The target is an archaeal 2-oxoacid:ferredoxin oxidoreductase subunit gamma: MELLPITVQRTEIRFAGSGGQGLIKLGIILAEAAMLDGKNVVQTQSYGAEARGGASRSDVILSDDQIDFPSVTSLDVLLAMNQESYDKYIGLLKPHGIVIFDSSNVKPALIGGIYQYGAPFTKIALELGGKIYANIVALGYFVALTKLVSKENVLKVLRKRLPKDSISKNLEAFERGYRLGCTR

The starting design is a 71-residue minibinder: DDDDDDDDDDDGVTYTIRLSKADGRNIVDLILRSPGGKMLIVRMIVSEKVDASFARNVLLKHRKEFRELLR

This is the structural model for those sequences.
């Protein structure tokens, strides 16, 4: 049995990695799924205009209770898709916080007091046809591991939000990540 | 300290507050845009009733934090 912290109180989550629309989309999907689960949610998106593919940050705060302030100050969960993001944000994890990292791109540091979970999201995405699926593989793993939102509502949002011409591959990506998260 | 308010007014950052509902839930969007084209969207989905006063108070209370996220 995995010993993951489960909280019904304010939970602060950051998705971080290479920039682009994929990380923002993950935050949007998670926030909508949490809304469908009946939670209070704050979701933050930032866009850089000049590089077009510039760095993006996707933060989500979930709570069964009122959210007192809308900014992430420290993290319950970090999803790190590359080494730079892991290194930059790992110090923001709370005691007993969780980092989920793409082991294809991240070598974790030895750090006490937190839980670290790696899986090869980019490698799996390449098997599905391209790196563009890596974020959704990671999302599936996140959902299974943390149980912060229901799988059913995440799938509903994926079908709503993702393009028809890629939905089949993205659903497979999610399921592959989800199965990995279930074995942890 | 008053330093916060002066910086906000001089930055050229624009603020938009949008109120809406979905699935019986109230949604507040705070949209900040910098002169350099960066954008921050903060979406709050709450169970309580919200109005423009609530949204404005959230913006004012957390102005520095939002500006840091926009940078």
């Amino acid at each position: 049995m995995e010993l993951l912290p489960i909280t019904v109180q304010r939970t602060e989550i950051r998705f971080a990695g290479s920039g682009g629309q994929g990380l923002i989309k993950l935050g949007i999907i998670l926030a909508e799924a949490a809304m469908l689960d009946g939670k209070n949610v704050v979701q933050t998106q930032s866009y850089g205009a000049e590089a077009r593919g510039g760095a993006s940050r996707s933060d989500v705060i979930l709570s069964d209770d009122q959210i007192d302030f809308p900014s992430v100050t420290s993290l319950d969960v970090l999803l790190a898709m590359n080494q730079e993001s892991y290194d930059k944000y790992i110090g923001l994890l709370k005691p007993h916080g969780i980092v989920i990292f793409d082991s294809s791109n991240v070598k974790p540091a030895l750090i006490g007091g937190i839980y670290q979970y790696g899986a090869p999201f980019t490698k799996i995405a390449l098997e599905l046809g391209g790196k563009i699926y890596a974020n959704i593989v990671a999302l599936g793993y996140f959902v299974a591991l943390t149980k912060l939102v229901s799988k059913e509502n995440v799938l509903k949002v994926l079908r709503k939000r993702l393009p028809k011409d890629s939905i089949s591959k993205n659903l497979e990506a999610f399921e592959r990540g989800y199965r990995l998260g279930c074995t942890r | 300290d008053d330093d916060d308010d002066d910086d906000d007014d001089d930055d050229g950052v624009t603020y938009t507050i949008r109120l809406s509902k979905a699935d019986g839930r109230n949604i507040v969007d705070l949209i900040l845009r910098s002169p350099g084209g960066k954008m921050l969207i903060v979406r709050m989905i709450v169970s309580e009733k919200v109005d423009a006063s609530f949204a404005r108070n959230v913006l004012l209370k957390h102005r520095k934090e939002f500006r840091e996220l926009l940078r």

The site centers on a target strand, N40 to Y47, which pairs backbone to backbone with the binder's third strand. On one side, target helix residue M35 meets the binder's second strand; on the other, target loop residues F69 and P70 meet its second helix. Every structure and effect on binding here comes from computation, not experiment.

## Mutant 1: positions 37 and 69

Problem: Could G to R at position 37, with L to F at position 69, strengthen binding?

Solution: No, predicted binding weakens, so the starting design remains the parent sequence. Binder G37, in the third strand, grazes target A49, while L69, in the second helix, grazes target S46 and R57. The mutant cannot be placed reliably. Either larger side chain might disturb the fit.

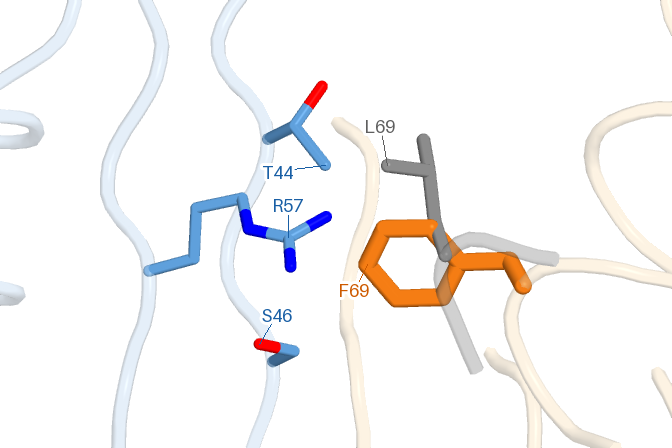
L to F at position 69, overlaid on the parent's pose near target T44, S46 and R57, with the old side chain gray, the new orange and target residues blue. The close-ups each come from a single predicted structure, whose polar contacts are dashed; a bond that most other predictions lack is treated as absent in the text.

## Mutant 2: positions 41 and 47

Problem: Is binding preserved, improved or reduced following I to S at position 41 and S to L at position 47?

Solution: Reduced, in the prediction. Binder I41 pairs with target Q45 and rests against Q45 and Y47; binder loop residue S47 hydrogen-bonds through its backbone to target N40. No dependable pose emerges. Losing isoleucine's hydrophobic bulk is a plausible cause, though neither substitution is isolated.

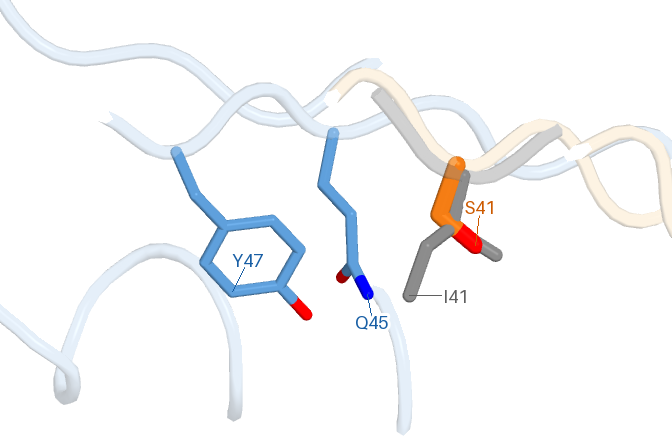
I to S at position 41, beside target Q45 and Y47.

## Mutant 3: position 47

Problem: True or false: with S to K at position 47, the binder no longer binds as well as the parent sequence.

Solution: False; it is predicted to bind better. Lysine keeps the backbone hydrogen bond to target N40 and adds one to the backbone of target G38, probably thanks to its longer reach. K47 joins the parent sequence.

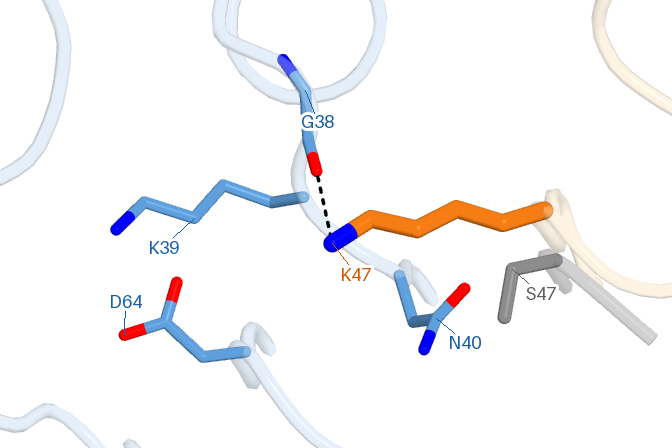
S to K at position 47, with target G38, K39, N40 and D64.

## Mutant 4: positions 46 and 69

Problem: What do V to L at position 46 and L to A at position 69 do to affinity?

Solution: They raise predicted affinity greatly. In the third strand, the longer L46 settles against target N40, which valine only brushed. A69 retains slight contact with target S46 and R57. Binder L40, M44 and K47 gain contacts with target S46, P70 and D64 respectively, while binder D23 leaves target L36. The pair may let the whole binder seat better, and both carry forward.

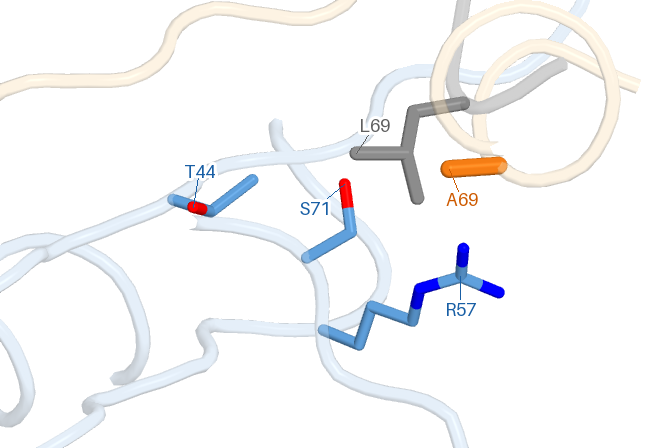
L to A at position 69, near target T44, R57 and S71.

## Mutant 5: positions 25 and 48

Problem: Will the target be bound less tightly after R to F at position 25 and E to R at position 48?

Solution: Yes, far less tightly in the model. Binder R25, in the second strand, hydrogen-bonds to the target backbone at M35 and K39. Phenylalanine still touches M35 but cannot make those bonds. In the binder loop, R48 loses glutamate's hydrogen bond to target N40 and most of its contact with Q66. Either polar loss could matter.

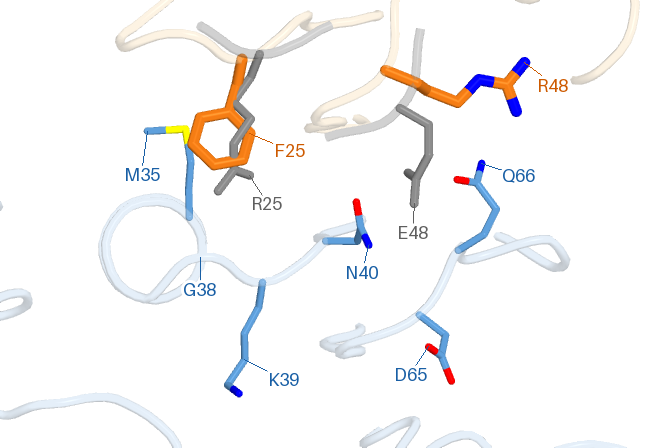
R to F at position 25 and E to R at position 48, with target M35, K39, N40 and Q66.

## Mutant 6: position 23

Problem: Could D to N at position 23 boost binding?

Solution: No, predicted binding stays level. This binder loop residue lies against target M35 with or without its charge. A few contacts disappear elsewhere, including binder R25's bond to target K39, at no evident cost. The parent sequence stands.

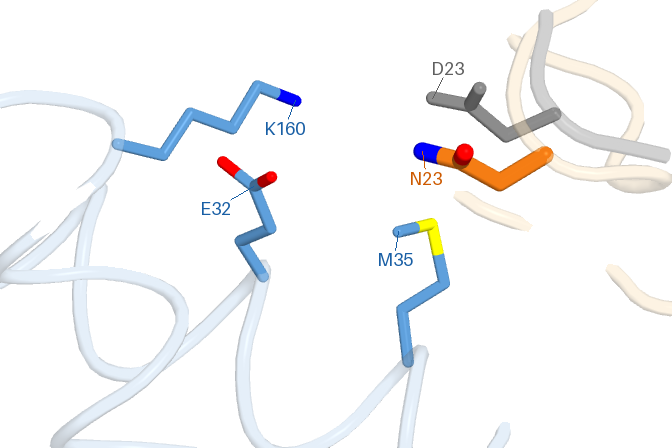
D to N at position 23, near target E32, M35 and K160.

## Mutant 7: positions 23 and 25

Problem: Is binding preserved, improved or reduced following D to N at position 23 plus R to H at position 25?

Solution: Improved, by the computation. Binder H25 nestles against target M35 and G38 while keeping a hydrogen bond to the K39 backbone, and binder N23 touches target L36 as well as M35. Since N23 alone is neutral, histidine appears to make the difference, perhaps with its help. Unlike phenylalanine, this ring can both pack and hydrogen-bond. Both substitutions enter the parent sequence.

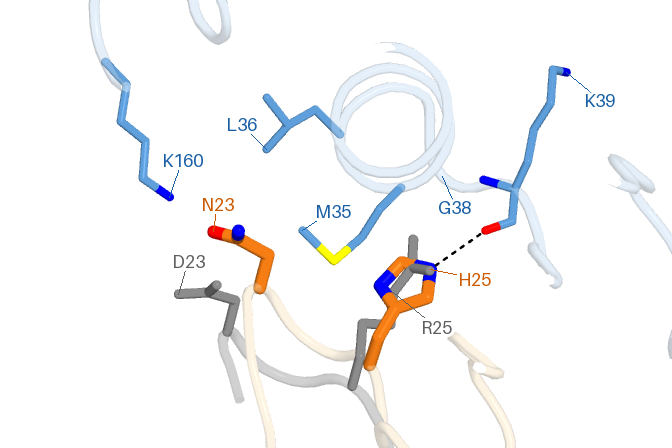
R to H at position 25 and D to N at position 23, with target M35, L36, G38 and K39.

## Mutant 8: position 61

Problem: True or false: K to R at position 61 weakens binding.

Solution: False; the mutant is expected to bind about as well. Neither side chain makes lasting contact with the target from this spot in the second helix. The parent sequence keeps lysine.

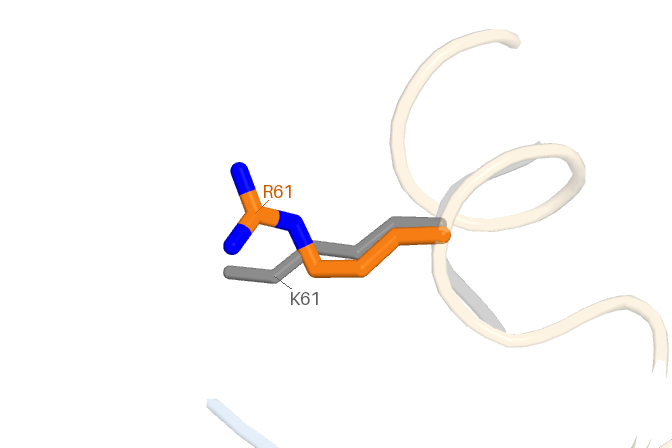
K to R at position 61, with no target residue close enough to draw.

## Mutant 9: positions 43 and 45

Problem: What do R to Y at position 43 and I to W at position 45 do to affinity?

Solution: They lower predicted affinity sharply. Both binder strand positions keep their backbone pairing, with target Q43 and V41. Tyrosine removes a positive charge near target R161, and tryptophan adds target A31 and Q43 to isoleucine's contacts with M35 and V41. These seemingly favorable changes do not explain the loss, though the large rings may strain the fit.

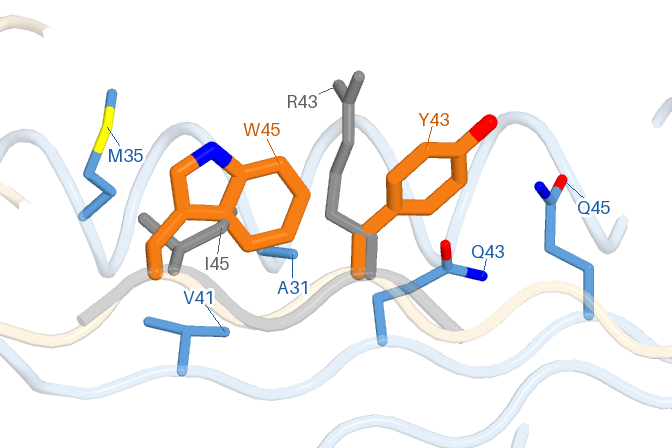
I to W at position 45 and R to Y at position 43, with target A31, M35, V41 and Q43.

## Mutant 10: positions 36 and 37

Problem: Will the target be held less tightly after G to Y at position 36 and G to L at position 37?

Solution: Yes, predicted binding is much weaker, and the pose is uncertain. Neither glycine holds the target steadily in the parent sequence. They sit where a loop enters the third strand, so the binder may need backbone angles there that glycine adopts most easily.

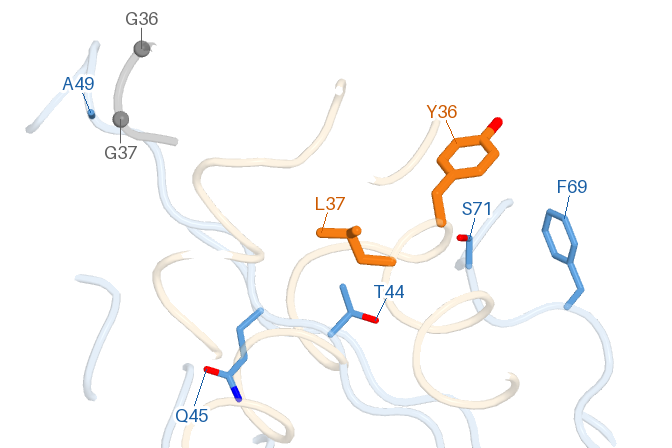
G to Y at position 36 and G to L at position 37, overlaid on the parent's pose with target T44, Q45, A49, F69 and S71.

## Mutant 11: positions 65 and 69

Problem: Could E to W at position 65 and A to L at position 69 tighten binding?

Solution: No, computed binding holds level, and neither is kept. In the second helix, position 65 trades target F69 for P70 and S71, while L69 only skims target T44 and R57. Binder L40 and F66 lose their packing against target S46 and P70, possibly offsetting any gain.

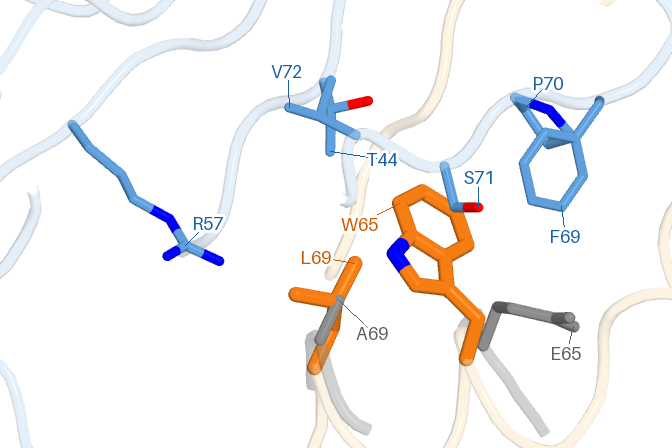
E to W at position 65 and A to L at position 69, with target T44, R57, F69, P70 and S71.

## Mutant 12: position 38

Problem: Is binding preserved, improved or reduced following K to R at position 38?

Solution: Preserved, in the model. Binder K38, in the third strand, forms a salt bridge with target E50. Arginine instead lies against target G48 and the like-charged R52, suggesting that the bridge is dispensable. Lysine stays.

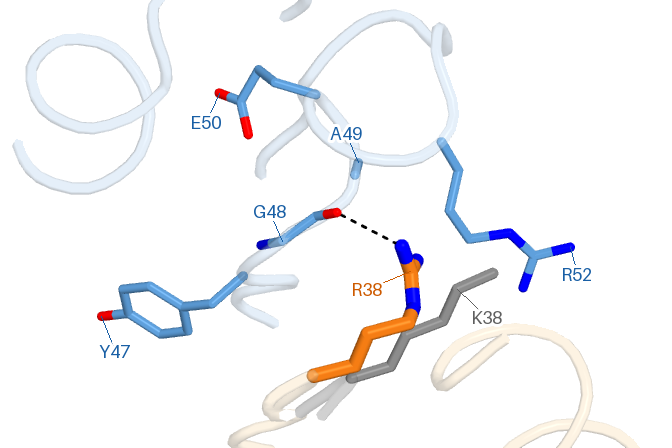
K to R at position 38, with target G48, E50 and R52.

## Mutant 13: positions 62 and 65

Problem: True or false: with H to N at position 62 and E to W at position 65, binding falls below that of the parent sequence.

Solution: False; predicted binding is about equal. Binder N62 still covers target F69 and P70, exchanging histidine's hydrogen bond to the D68 backbone for one to S71. Binder W65 leaves target F69 to touch S71 and bond to the V72 backbone. These helix trades seem to balance, and neither is adopted.

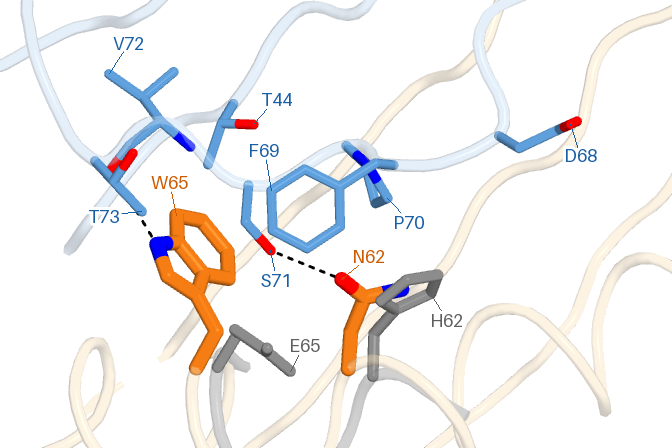
H to N at position 62 and E to W at position 65, with target D68, F69, P70, S71 and V72.

## Mutant 14: position 58

Problem: What does V to I at position 58 do to affinity?

Solution: Nothing meaningful; predicted affinity holds steady. Both side chains reach from the second helix to target P70, and the extra carbon apparently adds little. Valine remains.

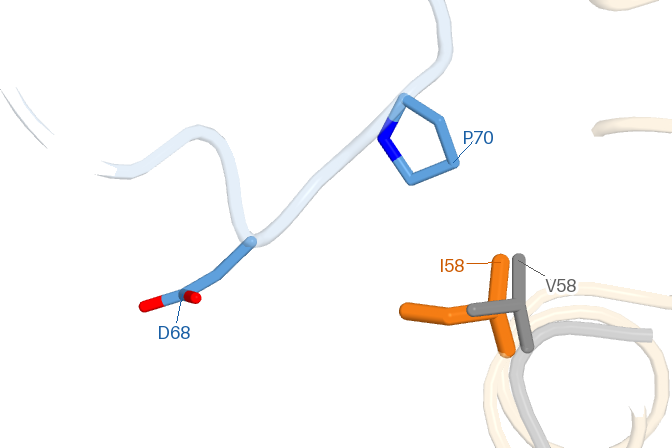
V to I at position 58, beside target D68 and P70.

## Mutant 15: positions 41 and 46

Problem: Will the target be bound less tightly after I to L at position 41 and L to D at position 46?

Solution: Yes, modelled binding is far weaker. Binder L41 keeps its pairing with target Q45 but loses Y47. D46 still meets target N40, yet binder M44, K47 and E48 lose packing against target P70, N40 and Q66, despite some new contacts. Lost hydrophobic contact and aspartate's poor fit in strands are both plausible causes.

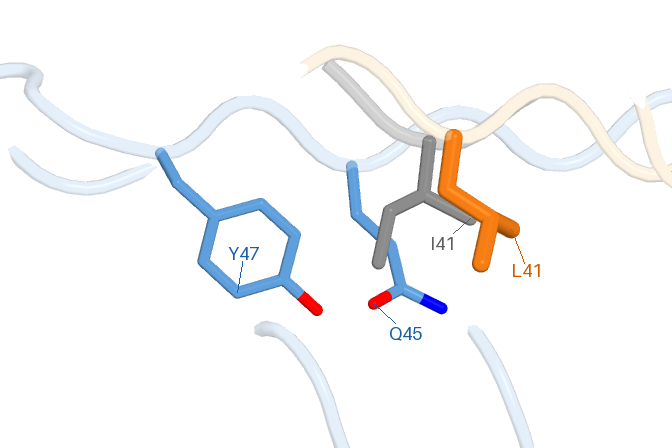
I to L at position 41, beside target Q45 and Y47.

## What this target wants

The best design is mutant 7, predicted to bind far better than the start, with N23, H25, L46, K47 and A69 as its changes: DDDDDDDDDDDGVTYTIRLSKANGHNIVDLILRSPGGKMLIVRMILKEKVDASFARNVLLKHRKEFREALR

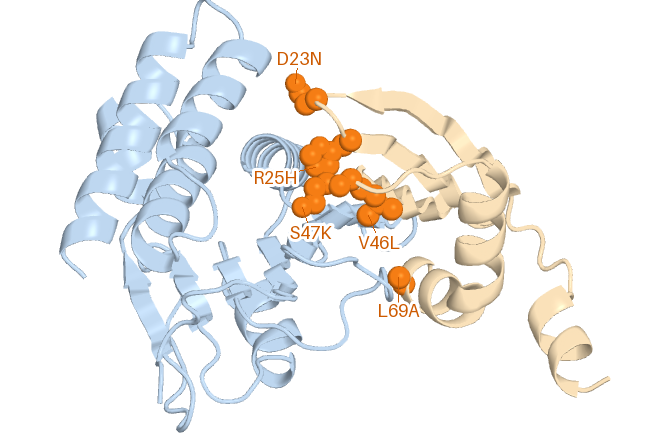
The final complex, with the target pale blue, the binder pale orange and side chains that differ from the start as orange spheres.

The predictions favor a binder strand paired with the target through M39, I41, R43 and I45, with isoleucine at position 41 covering target Q45 and Y47. Around target M35 to N40, they favor side chains that hydrogen-bond to the backbone, namely binder H25 and K47. Leucine at position 46 and a small alanine at position 69 are favored as a pair. The binder's second helix covers target F69 and P70 through positions 58, 62, 65 and 66, and tolerates alternatives at the first three.

The predictions disfavor replacing the binder's glycines at 36 and 37, exchanging I41, putting large aromatics at 43 and 45, placing aspartate at 46, and removing the hydrogen bonds at 25 and 48. Each of these warnings comes from a double mutant, so the share of any single substitution remains uncertain.